# Designing a minibinder against the strand edge of an insect endonuclease-like protein

An aspartate sits in a loop just ahead of a largely hydrophobic β-strand, placing a negative charge at one end of the binding site. The target is a DNA/RNA non-specific endonuclease/pyrophosphatase/phosphodiesterase domain-containing protein from Polyneoptera, possibly a single domain of it.

Target sequence: MNSAPQWQTFNGGNWNTLEDNVRRYARDKAVDLVVYTGTYGITTLPNARGVEKELYLYVDENNNNAMPIPKLFWKVVYNPLSQAATVFIGVNNPYITSLKNDYQLCNDVSSKVSWLTWDKNSQKKGFSYACEFADFRKSVPAMPALTVKSLLI

Starting binder, 71 residues: MIVAEYIDRNGRERAFFVLDDDGRFGRATVTPSRSASDRPDEIVRAALRKFRREFGDAARRVPIDVRIEDD

Backbone model:
Amino acid sequence: MNSAPQWQTFNGGNWNTLEDNVRRYARDKAVDLVVYTGTYGITTLPNARGVEKELYLYVDENNNNAMPIPKLFWKVVYNPLSQAATVFIGVNNPYITSLKNDYQLCNDVSSKVSWLTWDKNSQKKGFSYACEFADFRKSVPAMPALTVKSLLI
Amino acid sequence: MIVAEYIDRNGRERAFFVLDDDGRFGRATVTPSRSASDRPDEIVRAALRKFRREFGDAARRVPIDVRIEDD
Repeated sequence: MNSAPQWQTFNGGNWNTLEDNVRRYARDKAVDLVVYTGTYGITTLPNARGVEKELYLYVDENNNNAMPIPKLFWKVVYNPLSQAATVFIGVNNPYITSLKNDYQLCNDVSSKVSWLTWDKNSQKKGFSYACEFADFRKSVPAMPALTVKSLLI
Repeated sequence: MIVAEYIDRNGRERAFFVLDDDGRFGRATVTPSRSASDRPDEIVRAALRKFRREFGDAARRVPIDVRIEDD
């Protein structure tokens, strides 16, 4: 369930690195963590005329687009005792060659998160960044409200 | 769809749950350690108490599957 096949087809080696780093953090710091995972938006690619089109896995029996391909994956990593959280964002578009502003939900704080070993600017591994929770939640209000007092560093 | 995982201090997943549209838990799987006690009923009870403490009233009526696992 937590390793469903659709998550394993996400082409971002940084996402696997993040998951390993989170488990290592819990172990090294001897803390319990709650990790919320979700998606944001729909990935687009230009058609033959250069017009950006939303991508779906298939068209259903009523000729409607079905199963949108997420633009971004996100994880909120939360320590409920210290009330520290950091949000991690992974770009789910292997065809972009640089991280564009329309993929950024927040000011990137990944430079403050010293325990990550990902290669955030790698197109091959998936462009990635980190957010403060409150900044992130402005764009993703479906994420449950949490009391957050600091970054998880 | 939002899912959540509880990762313990040994880096092990001890609970997995799916949130509904209201941010409440629709279902959960809790995987306590076999080494927590030599009594299986105590392991289950402690795991459910910990889950409810962390997630409050949202966890109160959630279908919970408990799977005791080795560390």

The binder's first strand pairs with the target's, with backbone hydrogen bonds from V3, E5 and I7 to target T37, V35 and L33. Binder Y6, R9 and K50 surround the aspartate, target D32.

All structures and changes in binding described here are computed predictions, with no measurement to confirm them. Each step modifies the reference, the best design so far. Residues belong to the binder unless labelled as the target's.

## The helix and the supporting strands

Step 1 makes E13F, F25P and E54F. Loop residue E13 forms a salt bridge with target R23, F25 has no steady contact, and E54, on the helix, rests against target P80. The combination is expected to enhance affinity greatly and becomes the reference. F13 and P25 make no lasting contact, but F54 lies across target V34, Y36, Y78 and P80, while F55 leaves target V34. An aromatic ring probably suits this nonpolar patch better than a carboxylate, although its contribution is not isolated.

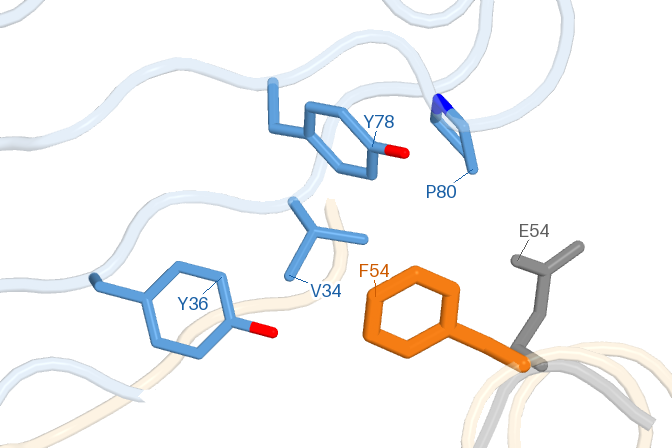
E54F beside target V34, Y36, Y78 and P80, with the old side chain gray, the new one orange and target residues blue. Each close-up shows one of several predicted models, with close polar atoms joined by dashes; only those that persist from model to model count as bonds in the text.

Step 2 introduces F17A, G26R, D65S and E69D in the other strands, where none of the original residues holds onto the target. The result is a better predicted binder, and all four are kept. The new residues also stay clear of the target, so contacts do not explain the gain.

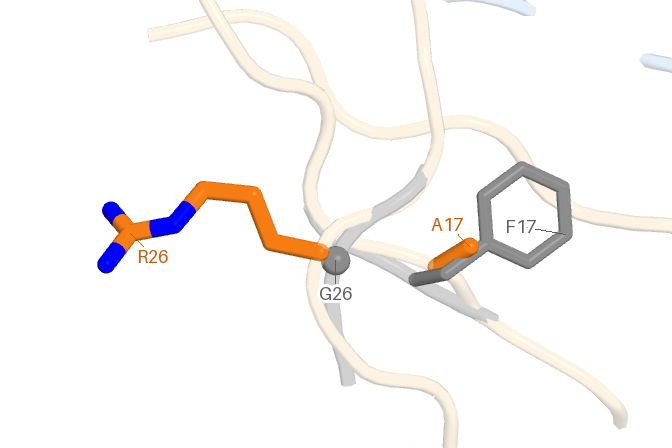
F17A and G26R, with no target residue near enough to draw.

## The pairing strand and its loop

Step 3 combines A4P, E5D, L19F and F55M. A4 and L19 lie against target Y36, F55 grazes it, and E5 pairs with target V35. The variant scores far below the reference, and no reliable complex is predicted. Proline lacks a backbone NH and fits poorly in β-strands, so it may distort the pairing strand.

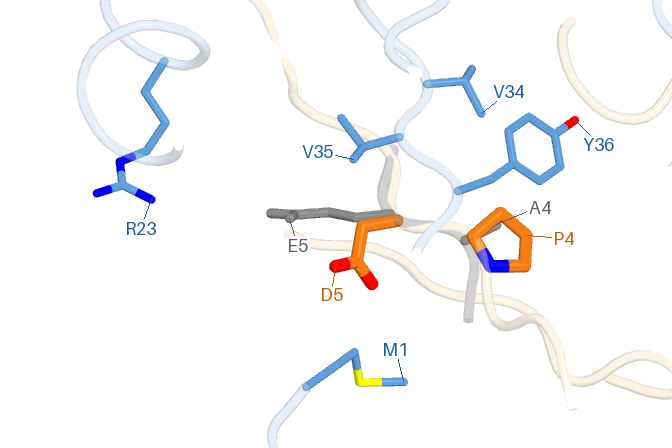
E5D and A4P near target R23, V34, V35 and Y36.

Step 4 tests E5A, D8E and R9L. E5 belongs to the strand pairing, and D8 sits near the like charge of target D32. R9 touches target A30 and V31 and holds target D32 through both a salt bridge and a backbone hydrogen bond. These changes are expected to reduce affinity sharply. With no dependable model of the complex, the cause remains open.

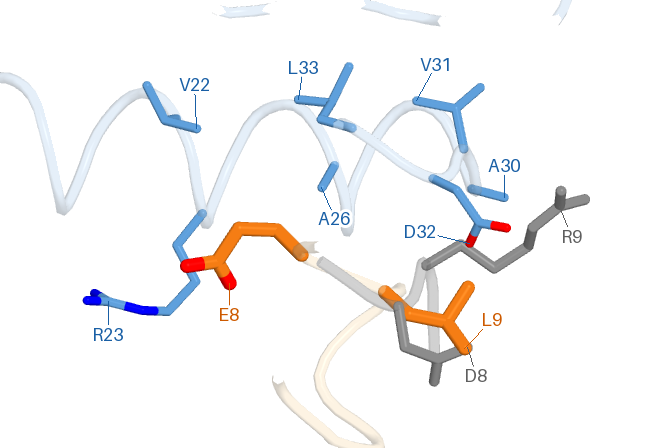
R9L and D8E near target A26, A30, V31 and D32.

Step 5 rewrites the strand with V3H, A4M and E5M. V3 and E5 supply backbone bonds, and A4 meets target Y36. The design scores about level with the reference, which stays. Both bonds survive, as is reasonable for interactions that need no particular side chain. M4 reaches target V34 and M5 packs against target V35, but I7 loses its packing with target L33, perhaps offsetting the gains.

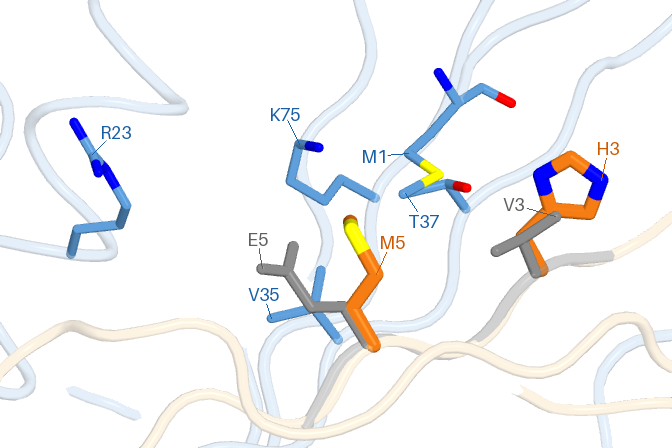
E5M and V3H near target M1, R23, V35 and T37.

Step 6 brings A4G, Y6F and R9P. A4 touches target Y36, Y6 lies against target V34 and D32, and both Y6 and R9 hydrogen-bond to that aspartate. This is a poorer predicted binder. G4 only brushes target V35, F6 retains just target V34, and P9 touches the target loop without polar bonds. Removing the tyrosine hydroxyl and a backbone NH plausibly leaves target D32 short of donors.

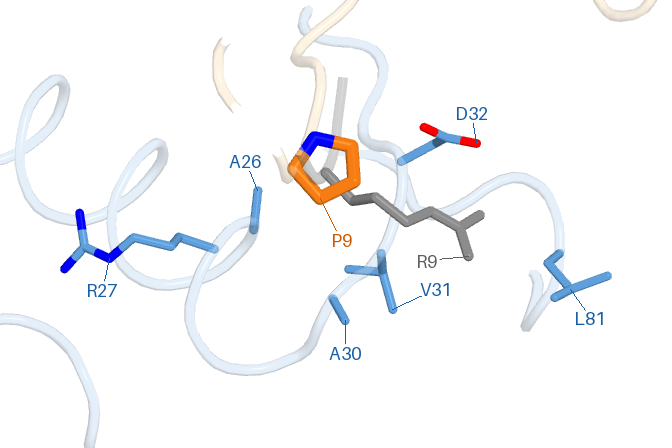
R9P beside target A30, V31 and D32.

## The aromatic patch and the target loop

In step 7, T29V and T31V alter strand positions without steady contacts, while F54L replaces the ring spanning target V34, Y36, Y78 and P80. The design scores below the reference. L54 reaches only target V34, suggesting that hydrophobicity is not enough and that the patch calls for a broad side chain.

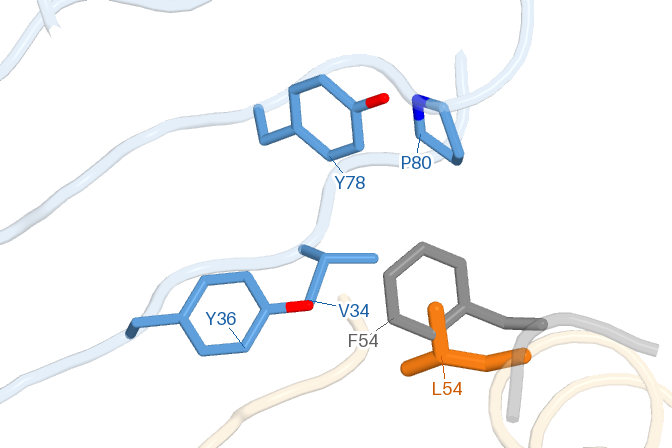
F54L facing target V34, Y36, Y78 and P80.

Step 8 makes A4L, E5F, I7F and R9Y. The original residues meet, respectively, target Y36, target V35, target L33 and V35, and the loop at target A30 to D32. The outcome is a much poorer predicted binder. Yet the backbone bonds persist, L4 adds target V34, F5 reaches target T37, and F7 exchanges target V35 for V22 and R23. Y9 gives up the salt bridge. So much bulk along one strand may fit badly, though the contacts do not establish this.

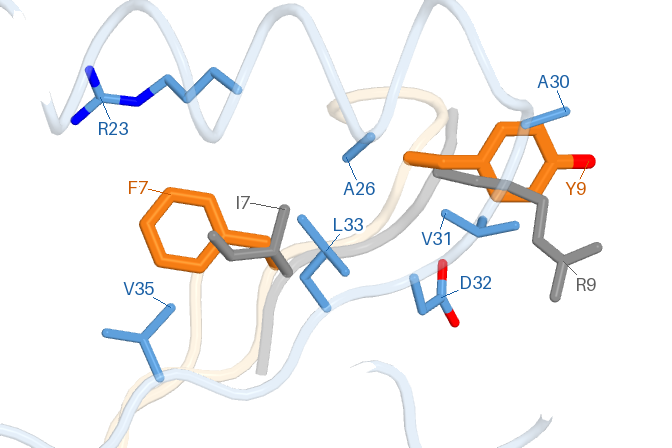
R9Y and I7F near target R23, A26, A30, D32, L33 and V35.

Step 9 joins R9Y to P32I and P40R. R9 again starts against target A30, V31 and D32, and neither proline has a steady contact. The set is expected to enhance affinity and is carried forward. Y9 keeps the backbone bond to target D32 and extends its packing to target A26, while I32 and R40 stay off the interface. A ring may suit these small nonpolar residues, but the proline replacements could also contribute. The arginine's salt bridge is evidently dispensable, and R9Y alone is unlikely to explain step 8.

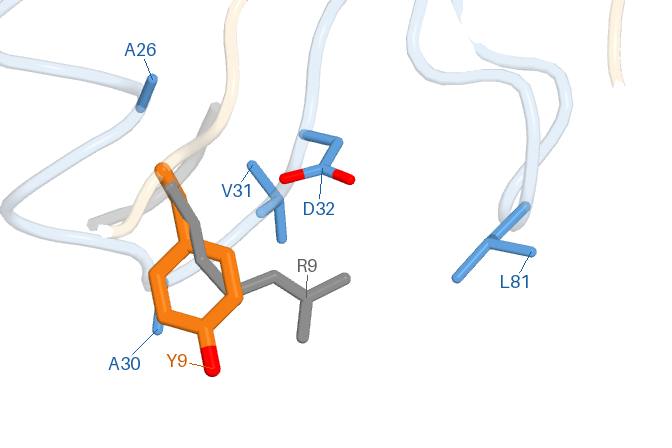
R9Y against target A26, A30, V31 and D32.

## Both faces of the paired strands

Step 10 applies A4M, Y6K and F16M. A4 contacts target Y36, Y6 bridges target D32 and V34, and F16 touches target M1. The variant scores well below the reference. K6 forms a salt bridge with target D32, but K50 loses its own. Packing also disappears at positions 6 and 16, and between F54 and target Y36. Since step 5 tolerated A4M, the loss of the aromatic rings is the likelier cause.

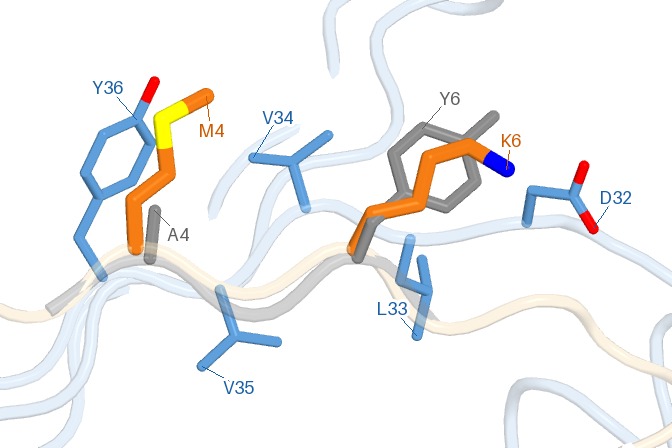
Y6K and A4M near target D32, V34 and Y36.

Step 11 carries E5D, F54E and F55L. E5 pairs with target V35, F54 covers the aromatic patch, and F55 skims target Y36. A large reduction in affinity is expected. D5 and L55 preserve the earlier contacts, whereas E54 keeps target V34 and P80 but misses both tyrosines. This supports the value of a ring at 54, though aspartate's low strand propensity may add to the loss.

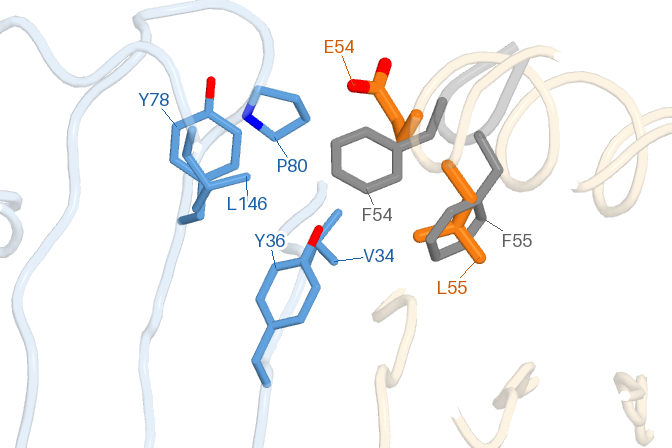
F54E and F55L near target V34, Y36, Y78 and P80.

Step 12 introduces E5N, I7H and F55Y. E5 and I7 both pair through the backbone, I7 also packs against target L33 and V35, and F55 is marginal. This design is a far poorer predicted binder. The backbone bonds remain, but H7 loses the packing, Y55 has no steady contact, and I2 leaves target Y36. A polar imidazole probably serves this aliphatic surface less well than isoleucine.

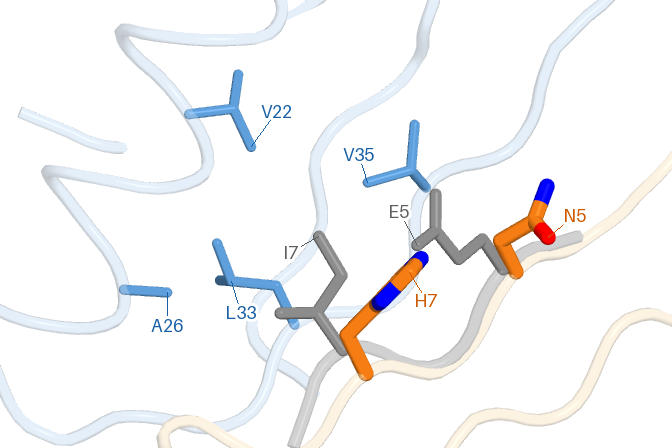
I7H and E5N near target V22, A26, L33 and V35.

Step 13 makes M1Q, A4D and Y9F. M1 grazes target T37 and G38, A4 touches target Y36, and Y9 covers target A26, A30 and V31. The score falls far below the reference. Q1 and D4 keep their neighbours, but the binder shifts, F9 loses target A26, and F54 loses target Y78. A carboxylate against the target's tyrosine ring may be responsible, though the missing hydroxyl at 9 could matter too.

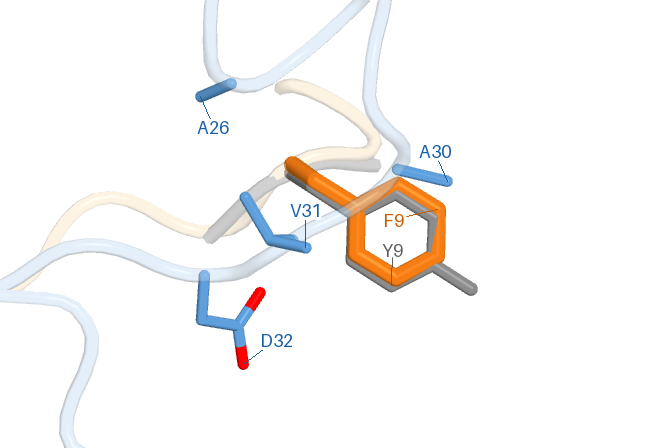
Y9F near target A26, A30, V31 and D32.

## The rim and the aspartate

Step 14 tests V3L, T31M and F55Y. V3 pairs with target T37, T31 has no steady partner, and F55 lightly touches target Y36. Predicted affinity is essentially unchanged, and the reference stands. L3 keeps the bond and adds target P5, while M31 and Y55 make no steady contact and F54 loses target Y36. The tolerance of F55Y here points to positions 5 and 7 in step 12.

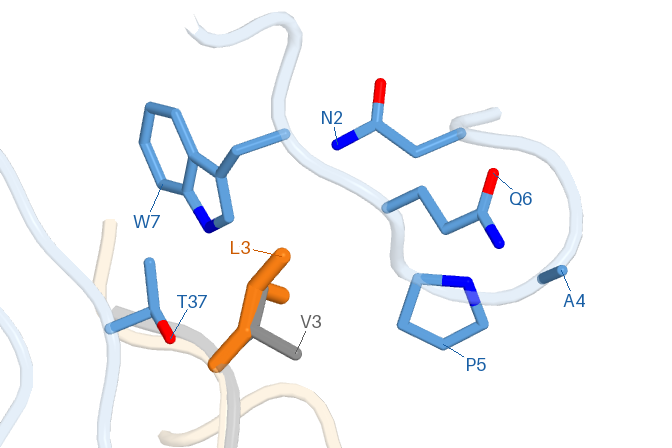
V3L near target P5, W7 and T37.

Step 15 combines Y6R, D8T, R67E and D69Q. Y6 engages target D32 and V34, D8 lies near that aspartate, and the other two lack steady contacts. The substitutions are expected to reduce affinity substantially. T8 removes a like charge and touches target D32, but R6 keeps only target V34. As in step 10, the K50 salt bridge and the contact of F54 with target Y36 vanish, suggesting that Y6 helps organize its neighbours.

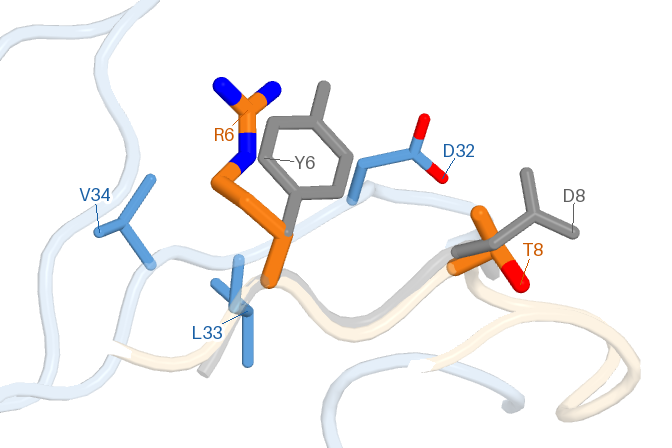
Y6R and D8T beside target D32, L33 and V34.

Step 16 makes Y9F, G23A and F54L. Y9 lies on target A26, A30 and V31, G23 brushes target P144, and F54 spans its patch. The variant is a much poorer predicted binder. F9 retains the tyrosine's contacts and A23 packs against target P144, but L54 again reaches only target V34. That lost coverage probably contributes, though the contacts do not show why the drop exceeds that of step 7.

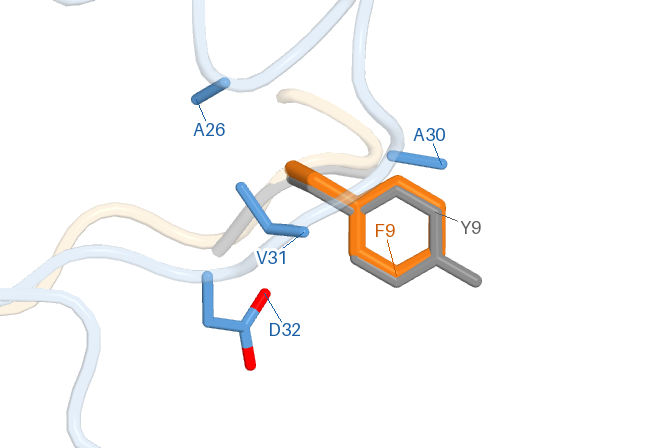
Y9F beside target A26, A30, V31 and D32.

Step 17 applies M1L, T31V and D69H. Only M1 approaches the target, grazing its T37 and G38. The design scores on a par with the reference and is not adopted. L1 adds just a faint contact with target S3, consistent with these positions being peripheral.

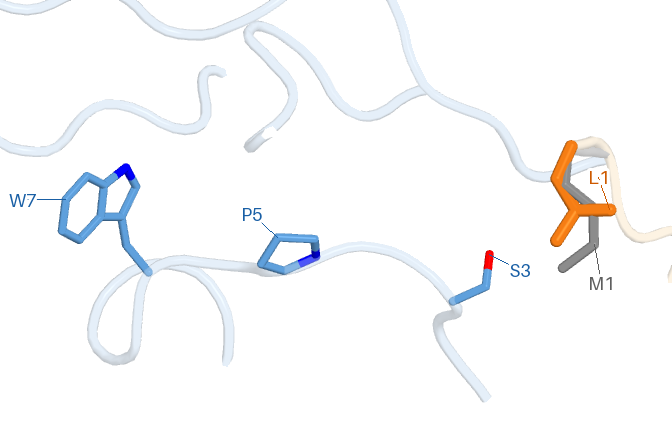
M1L near target S3, P5 and W7.

## What the site favors

The best design is that of step 9, which also carries the substitutions of steps 1 and 2. It is a far better predicted binder than the start, with a confidently modelled interface.

Final binder: MIVAEYIDYNGRFRAFAVLDDDGRPRRATVTISRSASDRRDEIVRAALRKFRRFFGDAARRVPISVRIDDD

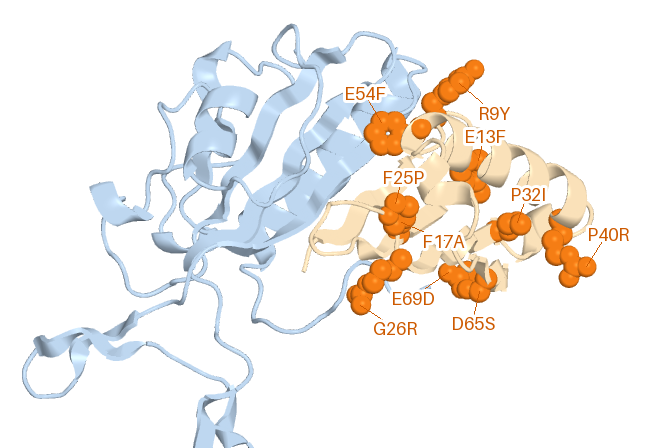
The final complex, with the target pale blue, the binder pale orange and side chains that differ from the start as orange spheres.

The predictions favor an intact strand pairing from binder positions 3, 5 and 7 to target T37, V35 and L33. Position 3 accepts varied side chains, while 7 does best with isoleucine against target L33 and V35. I2, A4 and L19 pack around target Y36, and K50 supplies a salt bridge to target D32.

Three aromatic residues appear to carry much of the remaining interface. F54 covers target V34, Y36, Y78 and P80. Y6 combines packing on target V34 with a hydrogen bond to target D32. Y9 lies over target A26, A30 and V31 while its backbone bonds to the same aspartate.

The predictions argue against proline, glycine or aspartate at 4, aspartate or asparagine at 5, a positive charge at 6, and leucine or glutamate at 54. They also disfavor removing the hydroxyl at 6 or 9 and loading the pairing strand with several bulky residues. Because every step changes several positions together, each of these preferences is an inference.